Side-chain choices in a minibinder against FliW

Target, flagellar assembly factor FliW from Microbacteriaceae: MTTTVEFLAAPVGLEPLRDFQLSPVDGADHLYALRSLADPDVRLYLLDGMLFPSYAPELTDEQAAELALRSSDDAALYLVVNPSTAQMTVNLLAPIVVNARSGRAAQVILEDKTWSIAAPLSGLI

Starting binder, 92 residues: HLSLFEQVELVLKKMEKFMKKHGLTPSQFVAIHIKDGGVLSHYNPNGDYMVIILDENDKALYNGKASQLDKLSKKERKKISKQLQKIIKALN

Backbone model:
Amino acid sequence: MTTTVEFLAAPVGLEPLRDFQLSPVDGADHLYALRSLADPDVRLYLLDGMLFPSYAPELTDEQAAELALRSSDDAALYLVVNPSTAQMTVNLLAPIVVNARSGRAAQVILEDKTWSIAAPLSGLI
Amino acid sequence: HLSLFEQVELVLKKMEKFMKKHGLTPSQFVAIHIKDGGVLSHYNPNGDYMVIILDENDKALYNGKASQLDKLSKKERKKISKQLQKIIKALN
Repeated sequence: MTTTVEFLAAPVGLEPLRDFQLSPVDGADHLYALRSLADPDVRLYLLDGMLFPSYAPELTDEQAAELALRSSDDAALYLVVNPSTAQMTVNLLAPIVVNARSGRAAQVILEDKTWSIAAPLSGLI
Repeated sequence: HLSLFEQVELVLKKMEKFMKKHGLTPSQFVAIHIKDGGVLSHYNPNGDYMVIILDENDKALYNGKASQLDKLSKKERKKISKQLQKIIKALN
């Protein structure tokens, strides 16, 4: 399902872009494109965090409050996908968190720094 | 001439070299330079090497085993090769 998301602050490296469209990739289950509304050539690829049931990161109270999350059920997690010569990697340290009720979003840098910024997909599935 | 599998490998190598040459993180590269599409690869639980070949409209032109690319029909191979050559050209 295509949805509009509004970032509290631009995702890392994409300043000043804050308004995006999140759309499923036709032909690739669980893969999404996050495209800037202001500059549609700018985009990230994301995997749905539900693909990784053991990935249950904890947000700080401040991070949750900034996104107006009432409970964990309000949060949809997405992981930034990066290409690599060996295999794609996902950023587990800085998930994109979307308030599923409002479309407000942030790229959240987790306090637990043991999460990898470039985890190979094969180790997660 | 290169097989589709070799073209996929070339795309992946060129993407890595391009990022290093320009001091780009992978996220900066995807956001700024992959407007013509791209290649993502992974290993499935059986250990098969899988590839996703994306066009400029975020549509997967191919999503499957890399070993099956060169077994596709002539029409499908031409379509995929055209996309891969666009990406290769953009990475020069």

The site on FliW spans strands and loops. It offers charges at Arg35, Asp41 and Arg43, nonpolar surface at Leu31, Tyr45 and Pro83, and backbone hydrogen bonding at Asp26 and Met88. All structures and binding effects described here are predicted, not measured. Each variant makes one replacement in the binder and is compared with the best design so far.

1. What does S41Y do? Binder Ser41, in the first strand, pairs its backbone with that of target Met88. Result: The modelled interaction gets weaker, so serine stays. Tyrosine keeps the pairing and adds contact with target Thr85 and Ala86, but its bulk may fit poorly beside this loop.

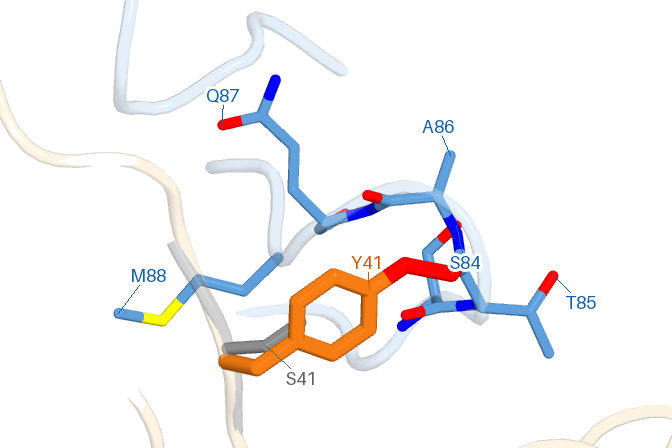
S41Y, with the old side chain in gray, the new one in orange and target residues Ser84 to Met88 in blue. Each close-up shows one of several predicted models, with close polar atoms joined by dashes; the text follows the consensus of the predictions, so the two can differ.

2. How does K35Y fare, in a binder loop where Lys35 rests against target Asp41? Result: Predicted binding is about the same, and lysine is retained. Tyrosine only grazes target Arg43, and binder Glu16 loses its hydrogen bond to target Thr85, suggesting that neither original contact matters much.

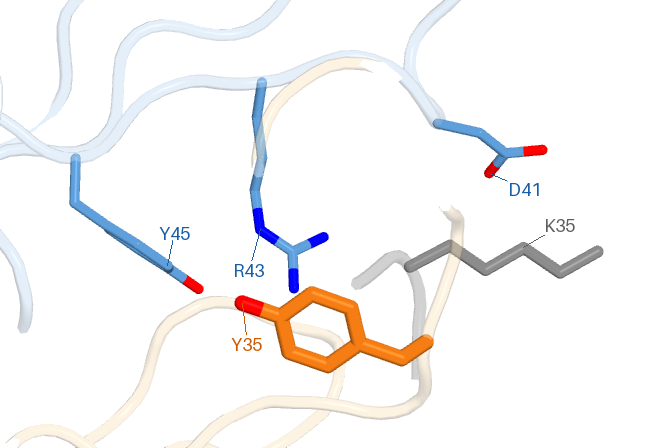
K35Y beside target Asp41, Arg43 and Tyr45.

3. What follows from D58W? Binder loop residue Asp58 forms salt bridges with target Arg35 and Arg43, hydrogen-bonds to Tyr45 and touches Ala33. Result: This variant is expected to be a much weaker binder and is set aside. Tryptophan still lies against target Ala33, Arg43 and Tyr45, but the polar bonds vanish, as do backbone hydrogen bonds from binder Ile34 and Glu56. A neutral ring probably cannot stand in for a carboxylate between two arginines.

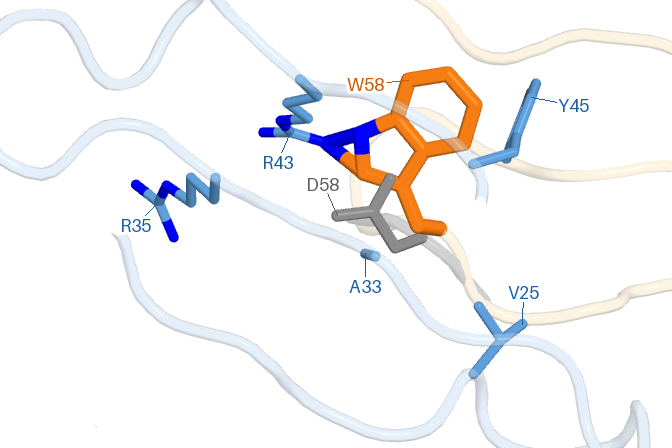
D58W among target Ala33, Arg35, Arg43 and Tyr45.

4. What about I34D, where the backbone of binder loop residue Ile34 hydrogen-bonds to target Arg43? Result: The modelled interaction gets stronger, and I34D is carried forward. The bond persists, while binder Val30 gains a backbone hydrogen bond to target Arg43 and contact with Tyr45. Other packing shifts too, but a negative charge near the arginine is a plausible cause.

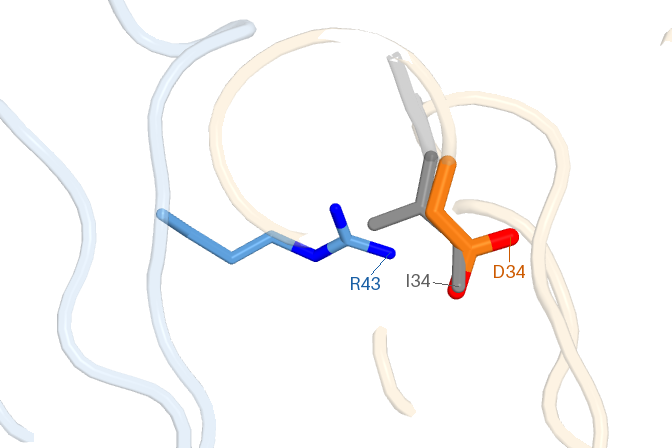
I34D next to target Arg43.

5. With Asp34 in place, binder Lys35 only brushes target Asp41 and Arg43. What does K35H do? Result: Weaker binding is predicted, so Lys35 remains. Histidine settles against target Asp41, but binder Val30 loses its bond to target Arg43, and binder Asp58 its packing against target Tyr45. Those losses may outweigh the new contact.

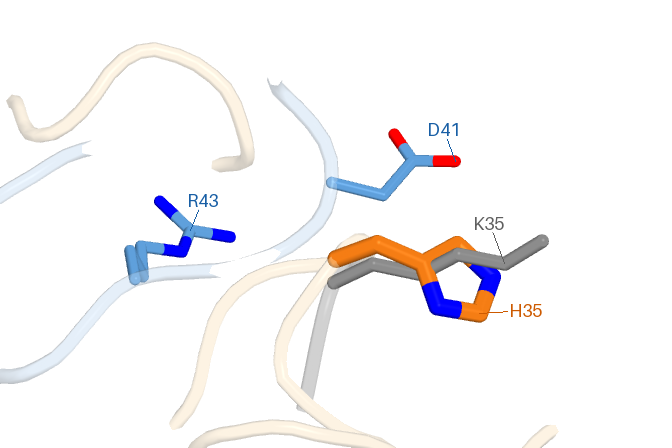
K35H with target Asp41 and Arg43.

6. How does S41E compare, at the binder serine whose backbone pairs with target Met88? Result: The modelled interaction gets weaker, and serine stays. Glutamate preserves the pairing, touches target Ala86 and Gln87, and hydrogen-bonds to the Ala86 backbone. Both larger residues add contacts yet fare worse, which suggests that this position prefers a small side chain.

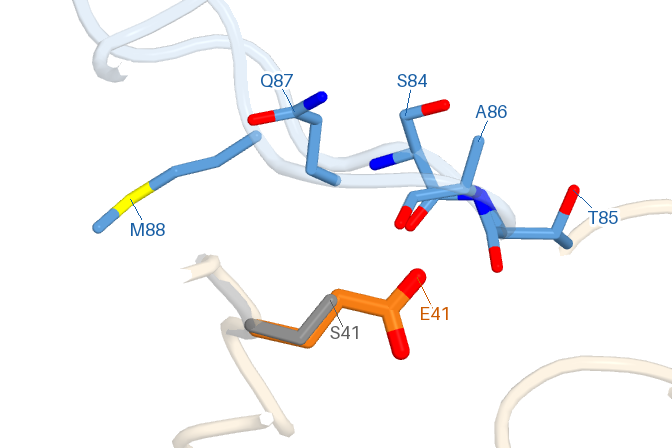
S41E alongside target Ala86, Gln87 and Met88.

7. What happens when Y43F removes the hydroxyl from binder Tyr43, a first-strand residue lying against target Gln87? Result: The variant is expected to be a far weaker binder and is not kept. Phenylalanine still meets Gln87, while target Arg43 trades a backbone hydrogen bond with binder Val30 for one with binder Glu56. The contacts do not explain so large an effect.

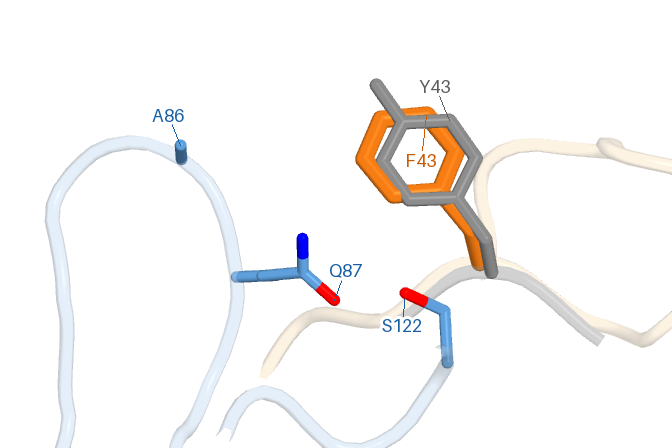
Y43F near target Ala86, Gln87 and Ser122.

8. Binder Lys13, in the first helix, has no lasting contact with FliW. What comes of K13R? Result: The modelled interaction gets weaker, leaving lysine in place. Arginine just reaches target Thr85. The cost may be indirect, since binder Val30 loses its bond to target Arg43 and binder Asp58 its packing against target Tyr45.

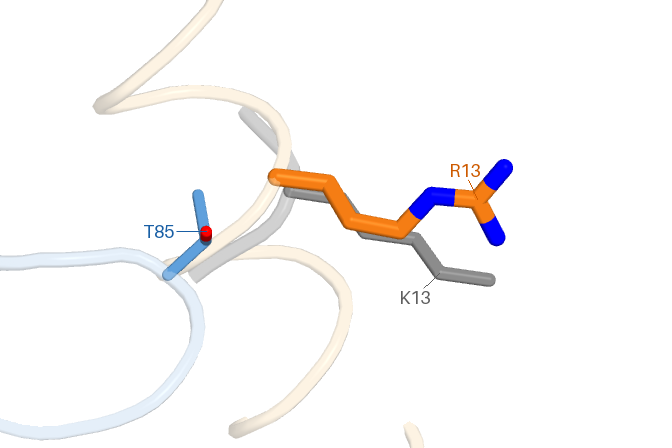
K13R and target Thr85.

9. And E16T, in the same helix, where binder Glu16 now skims target Thr85? Result: Predicted binding is essentially unchanged, so glutamate stays. Threonine sits more firmly against Thr85, a contact that apparently adds little.

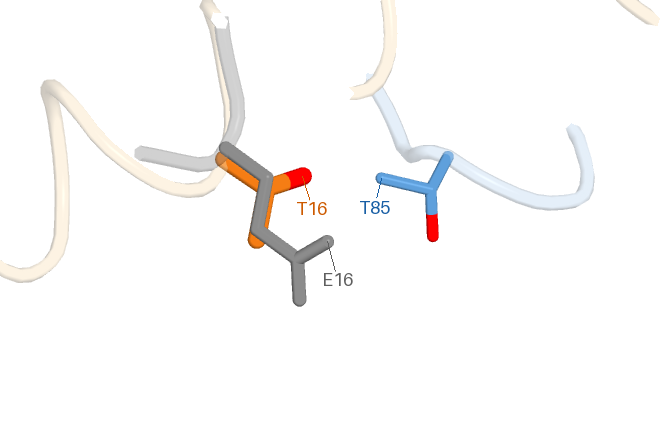
E16T beside target Thr85.

10. What does A31D bring? Binder Ala31, in the second helix, lightly touches target Leu14 and the stretch from Asp41 to Leu44. Result: The modelled interaction gets much weaker, and alanine is retained. The binder shifts, Asp31 merely grazes target Arg43, and binder Pro26 and Val30 lose contacts. There is probably too little room here for a larger, charged group.

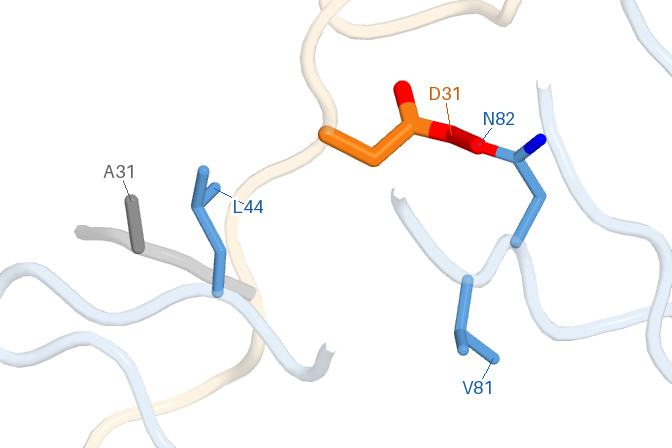
A31D with target Leu44, Val81 and Asn82, the earlier binder overlaid on the variant's pose.

11. How does L54Y fare, given that binder Leu54 in the second strand leans on target Tyr45? Result: This variant is expected to be a much weaker binder, so leucine stays. The new ring still meets Tyr45, but binder Val30 loses its bond to target Arg43, and binder Lys59 leaves target Asp26. The extra bulk may disturb its neighbours.

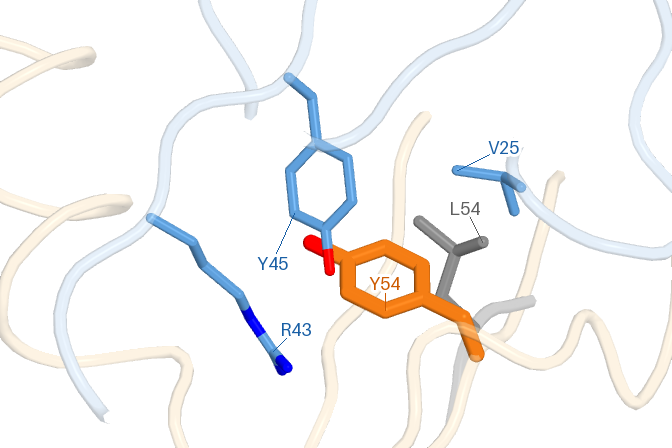
L54Y with target Val25, Arg43 and Tyr45.

12. What is the effect of V30A? Binder Val30, in the second helix, contacts target Tyr45 and Pro83 and bonds through its backbone to Arg43. Result: The modelled interaction gets weaker, and valine is kept. Alanine makes only glancing contacts, and binder Asp58 also loses its hold on target Tyr45. Valine's branches likely help seat the helix.

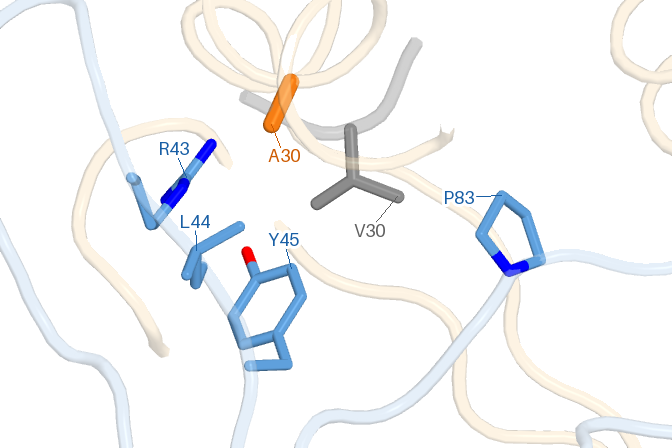
V30A among target Arg43, Leu44, Tyr45 and Pro83.

13. Binder Ile32, also in the second helix, has no consistent target contact. What does I32R do? Result: The variant is expected to be a stronger binder, making I34D+I32R the best design so far. Arginine lies against target Val42, and binder Asp34 gains a salt bridge to target Arg43. These gains plausibly outweigh some lost packing by binder Pro26 and Asp58.

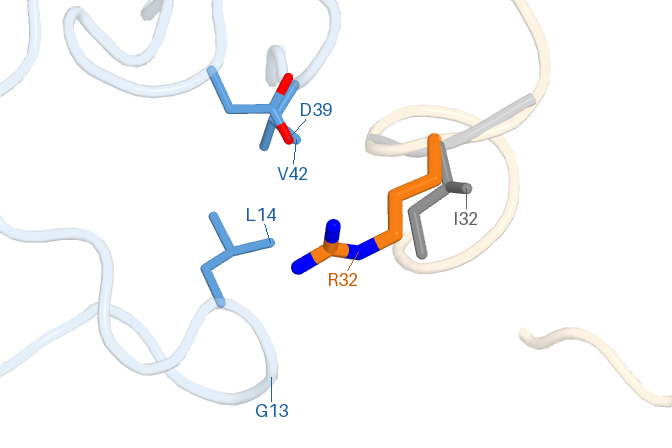
I32R near target Gly13, Leu14, Asp39 and Val42.

14. What happens when E16K reverses the charge of binder Glu16, which rests on target Thr85? Result: The modelled interaction holds about steady, and the replacement is not adopted. Lysine also touches Thr85, and binder Arg32 gains a salt bridge to target Asp39 without evident benefit. Charge at position 16 seems to matter little.

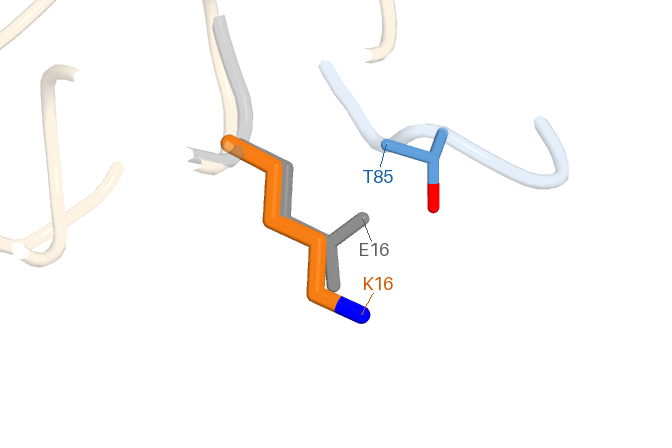
E16K next to target Thr85.

15. What about K59F, at a binder loop lysine that lies against target Asp26? Result: Far weaker binding is predicted, so lysine stays. The variant cannot be placed reliably on FliW, leaving its contacts unknown. An oily ring may suit this acidic neighbour poorly, but that is conjecture.

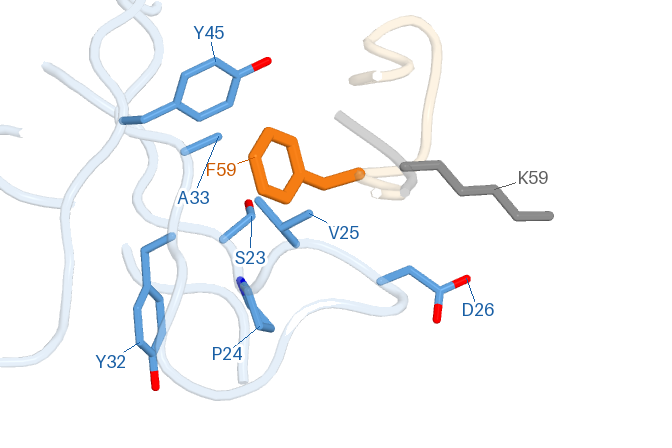
K59F overlaid on the earlier design's pose, with target Val25, Asp26, Tyr32 and Tyr45.

16. How does F29Y fare, adding a hydroxyl to binder Phe29, which brushes target Pro83 from the second helix? Result: The modelled interaction gets stronger, and F29Y is kept. Tyrosine makes no persistent target contact, and binder Leu40 loses touch with target Val81, so the contacts leave the gain unexplained.

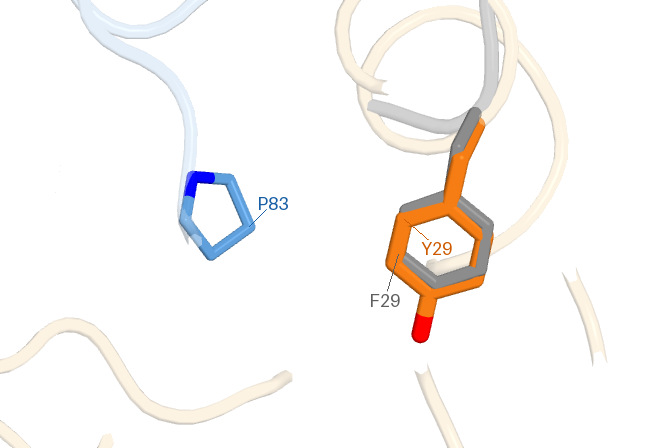
F29Y with target Pro83.

The best design overall is F29Y+I32R+I34D. Its interface is confidently predicted, and it is expected to be a much stronger binder than the start.

Final sequence: HLSLFEQVELVLKKMEKFMKKHGLTPSQYVARHDKDGGVLSHYNPNGDYMVIILDENDKALYNGKASQLDKLSKKERKKISKQLQKIIKALN

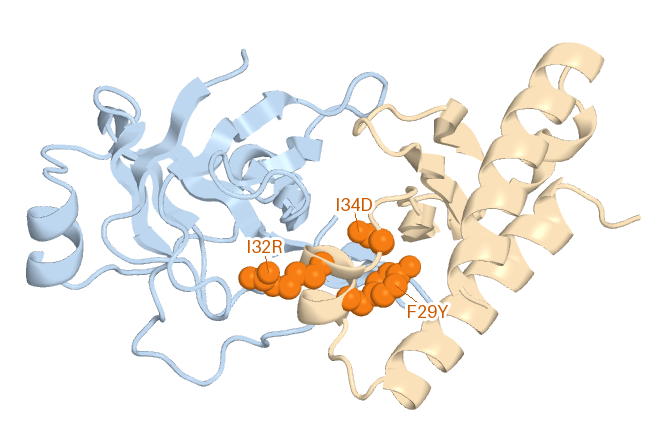
The final complex, with FliW in pale blue, the binder in pale orange and the side chains that differ from the start as orange spheres.

What, then, does FliW want from a binder? The predictions favor acidic side chains facing its arginines: binder Asp58 pairs with target Arg35 and Arg43, and binder Asp34 with Arg43. Beside them, they favor the medium-sized aliphatic residues Val30 and Leu54 against target Tyr45, with binder Leu40 covering the adjoining nonpolar surface. The backbone bond from binder Val30 to target Arg43 looks worth protecting, as every variant that loses it is predicted to bind more weakly. Backbone pairing also joins binder Ser41 to target Met88, and binder Ala60 to target Asp26.

Elsewhere on the binder, the predictions favor small residues at 31 and 41, arginine at 32, lysine at 13 and 59, and tyrosine over phenylalanine at 29 and 43. Position 16 tolerates either charge or none. They disfavor histidine at 35, trimming Val30 to alanine, and the aromatic replacements tried at 54, 58 and 59. An added contact alone is no assurance of stronger predicted binding.